Nanobody substitutions against an AsnC family transcriptional regulator

The target is an AsnC family transcriptional regulator from Roseobacteraceae, and the binder is a nanobody, numbered here sequentially along the chain.

Target sequence: MTTCVFIQIRCKPGTTYRVAEEIALKEIHSELHSTSGEYDLLMKLYVPSGEDVGKYINDRLLDIPEIERTLTTLTFKAF

Starting nanobody: QVQLVESGGGLVQAGGSLRLSCAASGRTSSNFVMGWFRQAPGKERDIVAAISWSGDRTYYADSVKGRFTISRDNAKNTVYLQMNSLKPEDTAVYYCNAKLLSPGFSLGDESWGQGTQVTVSS

Predicted complex (target, then binder):
Amino acid sequence: MTTCVFIQIRCKPGTTYRVAEEIALKEIHSELHSTSGEYDLLMKLYVPSGEDVGKYINDRLLDIPEIERTLTTLTFKAF
Amino acid sequence: QVQLVESGGGLVQAGGSLRLSCAASGRTSSNFVMGWFRQAPGKERDIVAAISWSGDRTYYADSVKGRFTISRDNAKNTVYLQMNSLKPEDTAVYYCNAKLLSPGFSLGDESWGQGTQVTVSS
Repeated sequence: MTTCVFIQIRCKPGTTYRVAEEIALKEIHSELHSTSGEYDLLMKLYVPSGEDVGKYINDRLLDIPEIERTLTTLTFKAF
Repeated sequence: QVQLVESGGGLVQAGGSLRLSCAASGRTSSNFVMGWFRQAPGKERDIVAAISWSGDRTYYADSVKGRFTISRDNAKNTVYLQMNSLKPEDTAVYYCNAKLLSPGFSLGDESWGQGTQVTVSS
């Protein structure tokens, strides 16, 4: 069973479309949305069963230097 | 929205080459990340390659690096996948994909072509 996570992403000023482009190129996301507020992007991602959630996310995002900060929200069960 | 039409698939012997084309029509003006995916029978659809709107950034799955090349010609609104050194495990339906990056975008709502079959015989 996969784990659904939501990741809020804050990008360096002026780089949001660049970061979104990189995520799209690598097909990292299940969904990716532009957002307002303290964060610039909201990404939905499914982590396969048996994977370390933190490592799985880091392996996919660490190569995008324009990302300043992330906030990961784990989900347990969809209603 | 944008409509995508693939062509160039077919039957080829292992070690051979094919060039896939994906012609885009409709709203084609900017910020499309385009790519190729493939789906073998009984398997999930996997990314093969992708290219940025300007063409300056590309991505390749590890299984195709060094053998496949993605390119685009924005004057013709067409994306190409040159597939060299083909192997039987490359056999799949190949789909063209376009993702619009405009204000308010959602990448879960992308455009897909109808697919073109590539069969690599041993």

Every structure and every verdict on binding below is computed, and none has been measured.

1. The first mutant carries Y59→E in CDR2 of the starting nanobody, which is the first incumbent. Y59 packs against the target's L25 and K26. The substitution is predicted to boost binding, and the mutant becomes the incumbent. E59 still packs on L25 and K26 and adds a salt bridge with K26, although it also lies near the target's E22, a like charge. The likely gain is an acid placed beside a basic residue.

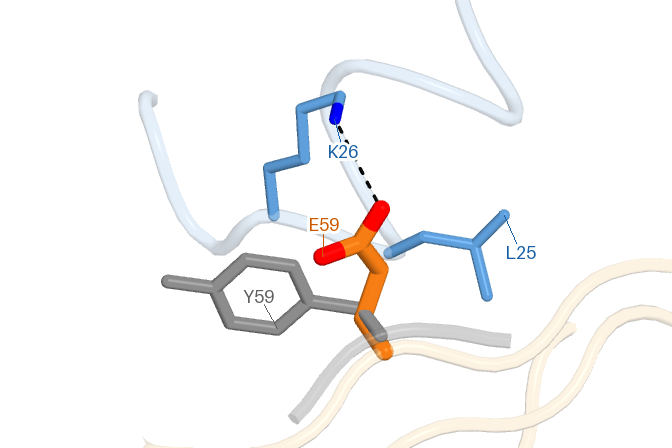
Y59→E beside the target's L25 and K26, with the old side chain gray, the new one orange and the target's residues blue. Only one of the repeated predictions is pictured each time, with dashes for its possible hydrogen bonds; the description keeps to bonds found in a majority of the models.

2. Next come two CDR3 substitutions together, K99→S/S106→M. In the incumbent, K99 forms a salt bridge with the target's E27 and packs on A24 and H29, while S106 hydrogen-bonds to H33 and packs against it. The mutant is predicted to bind far more weakly, so the incumbent stays. The model finds no dependable placement for it, so its new contacts cannot be read. Losing the lysine's charge opposite E27 may contribute, but the two changes are not separated.

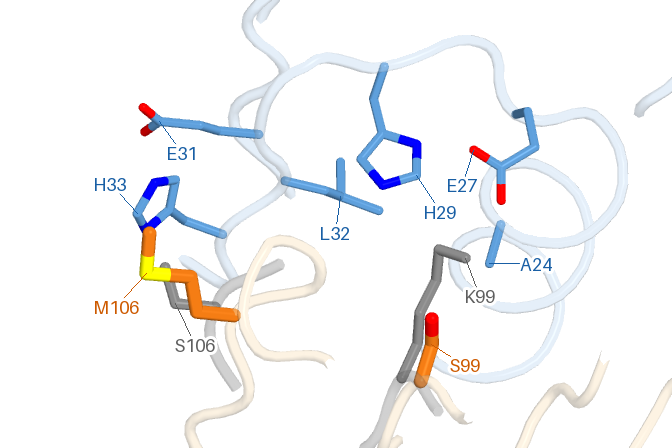
K99→S/S106→M, with the target's A24, E27, H29, E31, L32 and H33.

3. R57→Y changes a CDR2 residue that forms a salt bridge with the target's E22 and packs on L25, despite sitting near the like-charged K26. By the score, this mutant is greatly inferior, and the incumbent is kept. Its pose is too uncertain to interpret. A plausible reason is that neutral tyrosine cannot replace the salt bridge with E22.

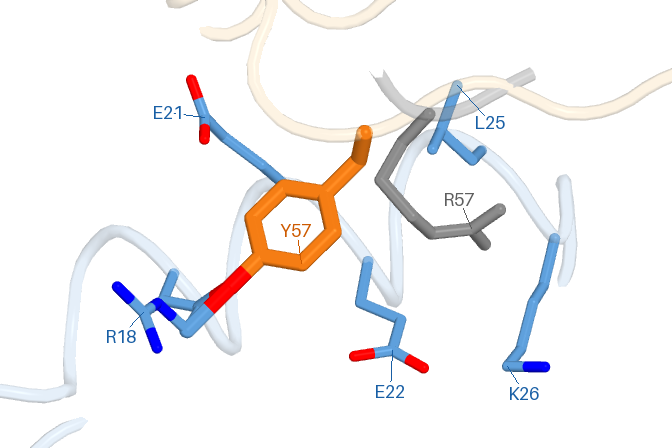
R57→Y near the target's R18, E21, E22, L25 and K26.

4. L101→A/P103→V alters two more CDR3 positions. L101 packs on the target's A20 and E21, whereas P103 only grazes Y17. The modelled interaction gets weaker, and the incumbent remains. Neither A101 nor V103 keeps a steady contact. The binder's F32, in CDR1, moves onto A20, E21 and A24, but K99 loses A24 and F105 loses L41. Alanine is probably too small to fill leucine's place, though P103→V could share the blame.

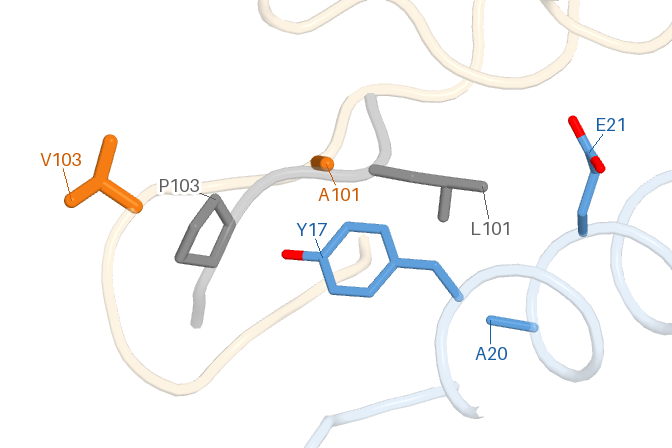
L101→A/P103→V, with the target's Y17, A20 and E21.

5. I51→V trims a CDR2 side chain that makes only slight contact with the target's L25. The mutant is predicted to bind about as well as the incumbent, which is retained. V51 touches L25 just as lightly. The two side chains are similar in size and greasiness, which fits the unchanged result.

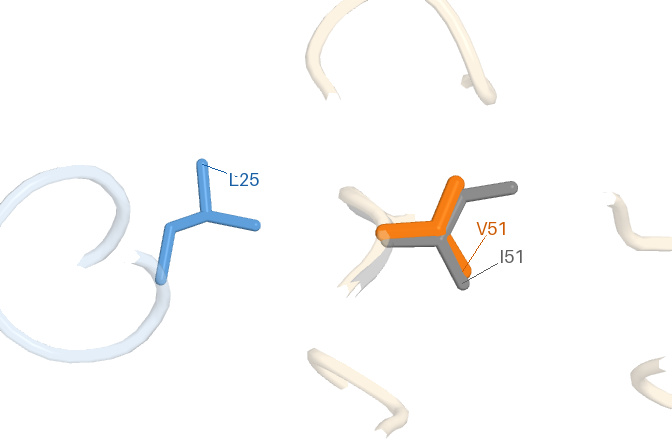
I51→V near the target's L25.

6. S52→E puts an acid into CDR2, where the small, neutral S52 packs on the target's E21. This is computed to be strongly unfavorable, and the incumbent stands. No trustworthy pose emerges, so the inference rests on charge: a glutamate here would probably be repelled by E21.

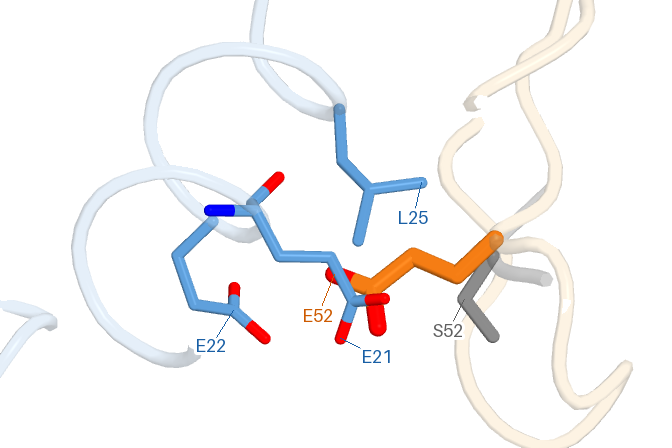
S52→E laid onto the earlier design's pose, with the target's E21, E22 and L25.

7. V33→G removes a CDR1 side chain that packs on the target's A24 and L25. The mutant is predicted to bind much more weakly, leaving the incumbent in place. Its placement is again unreliable. Glycine has no side chain to cover A24 and L25, which probably costs greasy contact.

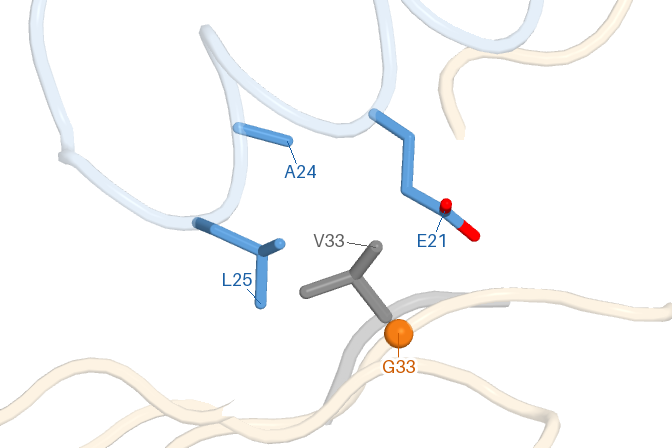
V33→G laid onto the earlier design's pose, with the target's E21, A24 and L25.

8. F105→G/S106→G replaces two neighbors in CDR3. F105 packs on the target's Y17, A20, L32, S34 and L41, and its backbone hydrogen-bonds with S34; S106 hydrogen-bonds to H33 and packs on it. The double mutant is superior by the score and becomes the incumbent. Both glycines make only light contacts, so the gain is not explained at the sites themselves. Elsewhere, N31 gains a hydrogen bond to Y17 and L107 packs on A24, while K99 loses A24 and E110 comes near the like-charged E27. The new contacts of N31 and L107 may help offset what is lost.

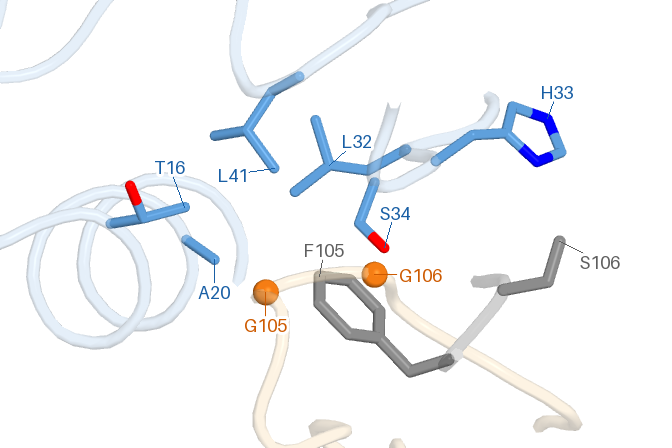
F105→G/S106→G, with the old binder laid onto the new pose and the target's T16, A20, L32, H33, S34 and L41.

9. R57→Q returns to the CDR2 arginine, which in the new incumbent has its salt bridge with the target's E22, packs on L25 and lies near the like charges of R18 and K26. The substitution is predicted to diminish binding, and the incumbent is unchanged. Q57 only brushes R18 and L25, and S52 loses its packing on L25. Glutamine is polar but uncharged, so the lost attraction to E22 probably outweighs any relief from R18 and K26.

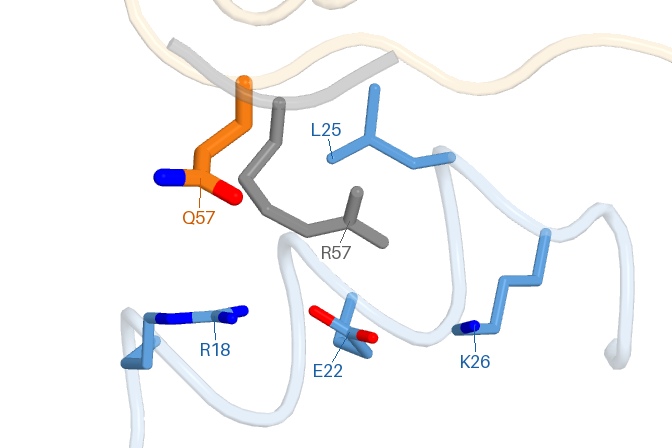
R57→Q near the target's R18, E22, L25 and K26.

10. L101→F/G104→S is another CDR3 pair. L101 now packs on the target's Y17, A20 and E21, and G104 lightly touches T16, S34 and L41. The modelled interaction gets much weaker, so the incumbent holds. Yet F101 keeps all three of leucine's contacts and adds A24, and the backbone of S104 hydrogen-bonds to S34. R57 does lose L25, and E110 moves away from E27. These contacts do not account for so large a drop.

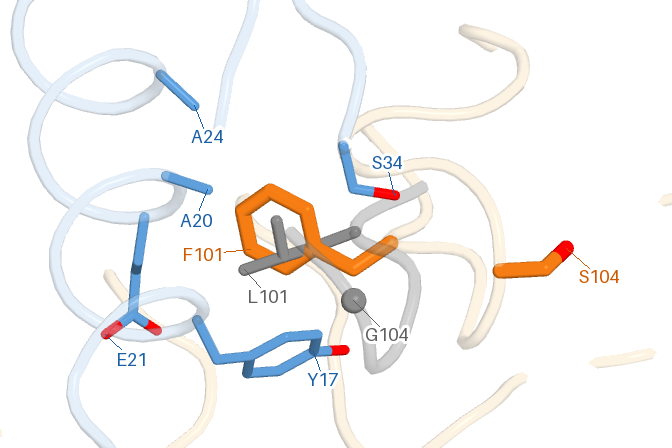
L101→F/G104→S, with the target's Y17, A20, E21, A24 and S34.

11. L101→F/G106→S combines the same phenylalanine with a return to serine at 106, where G106 lightly touches the target's L32, H33, S34 and L41. L101 packs on Y17, A20 and E21. Binding is again predicted to be far weaker, and the incumbent is not replaced. F101 packs only on A20, S106 packs on H33, and V33 gains E21. N31 loses its hydrogen bond to Y17, while E110 moves away from E27. The bulkier aromatic may fit poorly, but the pair leaves its share unresolved.

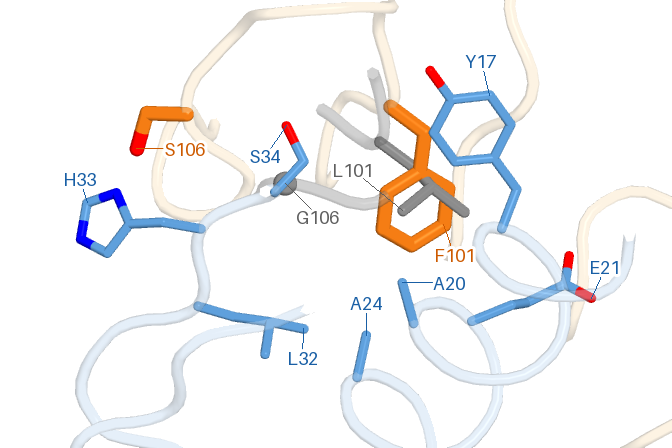
L101→F/G106→S, with the target's Y17, A20, E21, A24, L32, H33 and S34.

12. S102→T adds a methyl group in CDR3, where S102 barely reaches the target's Y17. The prediction is essentially level with the incumbent, which carries on. The backbone of T102 now hydrogen-bonds to Y17, but this brings no visible advantage. The side chains are alike in polarity and close in size, consistent with a neutral swap.

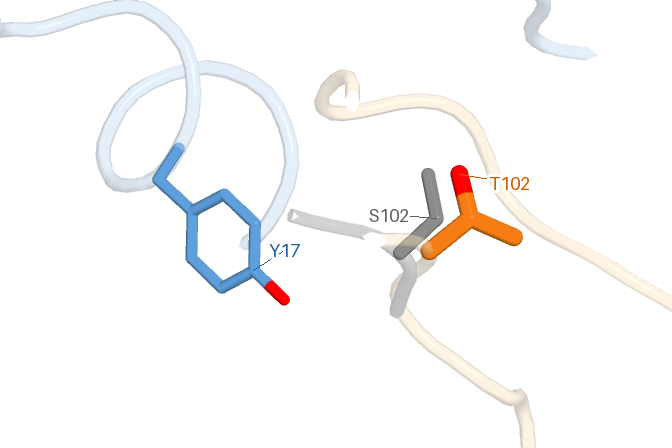
S102→T near the target's Y17.

13. L101→W/E110→N pairs a large aromatic with the removal of a charge, both in CDR3. L101 packs on the target's Y17, A20 and E21, and E110 sits near the like-charged E27. The mutant is inferior by the score, and the incumbent stays. W101 keeps only A20, and N110 has no steady contact. F32 picks up Y17, A20 and E21, but N31 loses its hydrogen bond to Y17 and S52 loses L25. Tryptophan's bulk may be hard to seat, though E110→N could also matter.

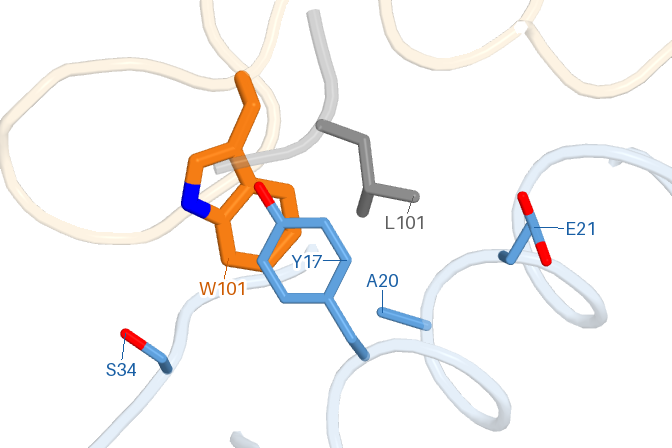
L101→W from the double mutant, with the target's Y17, A20, E21 and S34.

14. R57→H/E59→W changes both charged CDR2 residues. R57 forms the salt bridge with the target's E22, and E59 the one with K26; both also pack on L25. The pair is computed to be highly unfavorable, and the incumbent survives. No pose is firm enough to read. Weakening one charge and deleting the other probably undermines both salt bridges, but the effects cannot be divided.

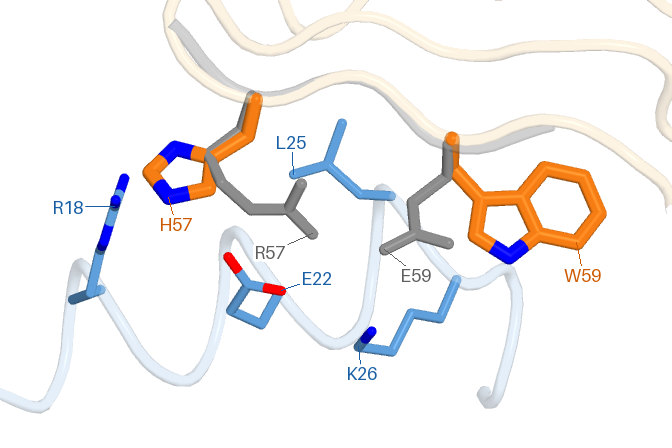
R57→H/E59→W laid onto the earlier design's pose, with the target's R18, E22, L25 and K26.

15. D56→E/L101→I makes two conservative changes, in CDR2 and CDR3. D56 forms a salt bridge with the target's R18, and L101 packs on Y17, A20 and E21. Predicted binding is practically unchanged, so the incumbent is kept. E56 has no steady contact, I101 holds Y17 and E21 but not A20, and S52 loses L25. Isoleucine's similar size and greasiness may help preserve the fit.

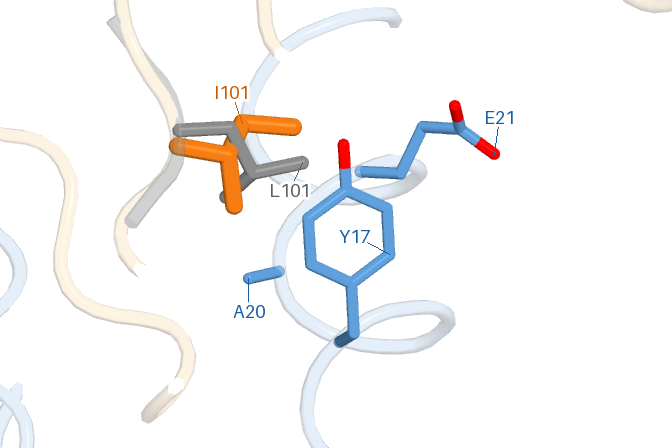
L101→I from the double mutant, with the target's Y17, A20 and E21.

16. W53→P replaces a large CDR2 aromatic that scarcely touches the target's E21. The mutant is predicted to bind more tightly and takes over as the incumbent. P53 packs on E21. The smaller side chain may sit more closely there, although one contact is thin evidence for the whole gain.

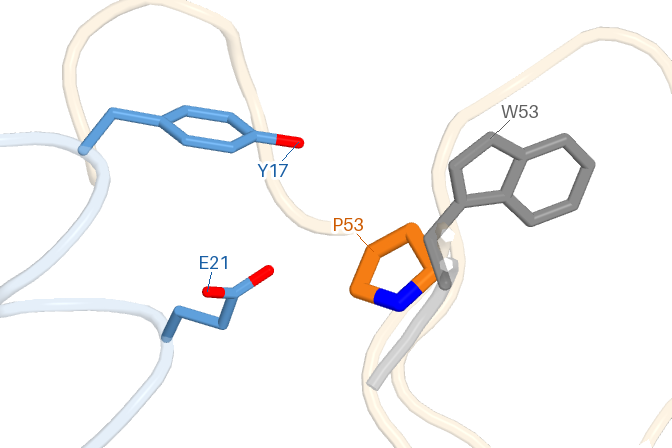
W53→P near the target's Y17 and E21.

17. N31→E/L101→Y joins a CDR1 change to one in CDR3. N31 hydrogen-bonds to the target's Y17, and L101 packs on Y17, A20 and E21. The mutant is predicted to bind far more weakly, and the incumbent remains. Its pose cannot be trusted. An added acid close to a surface bearing E21 may be unwelcome, but tyrosine at 101 is an equally open suspect.

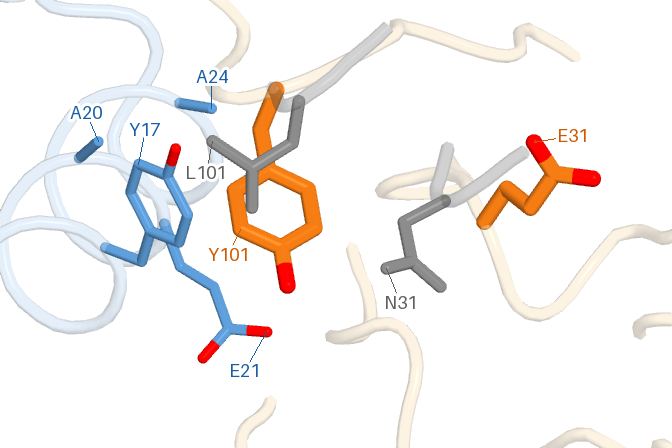
N31→E/L101→Y, with the target's Y17, A20, E21 and A24.

The overall best is therefore the incumbent from the sixteenth mutant, carrying Y59→E, F105→G/S106→G and W53→P. It is predicted to bind far better than the starting nanobody, with moderate confidence in its modelled interface.

Final nanobody: QVQLVESGGGLVQAGGSLRLSCAASGRTSSNFVMGWFRQAPGKERDIVAAISPSGDRTEYADSVKGRFTISRDNAKNTVYLQMNSLKPEDTAVYYCNAKLLSPGGGLGDESWGQGTQVTVSS

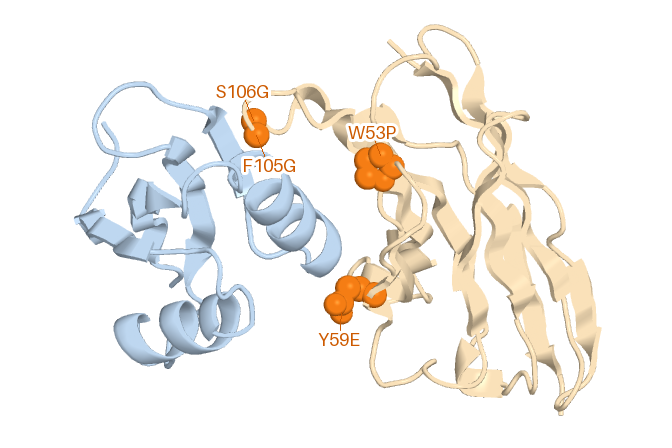
The whole final complex, with the target pale blue, the binder pale orange and the side chains that differ from the start shown as orange spheres.

What this target wants, as far as the predictions favor anything, is a binder whose charges match its own. Binder position 57 should keep arginine for the target's E22: tyrosine and glutamine both lose, and so does histidine, though only tested alongside E59→W. Position 59 favors an acid facing K26. Position 99 probably wants lysine opposite E27, but its only test was a pair. Position 52 should stay small and uncharged, because an acid beside E21 is strongly disfavored.

Between those charges, the binder needs modest greasy side chains. Valine at 33 covers A24 and L25, and glycine there is a poor substitute. Leucine suits 101; isoleucine is tolerated in a pair, while alanine, phenylalanine, tryptophan and tyrosine all fall in pairs, so avoiding them is sensible but unproven. Proline is preferred to tryptophan at 53, and glycines at 105 and 106 are favored together, for reasons the contacts leave unclear. Positions 51 and 102 tolerate close relatives and offer little to gain.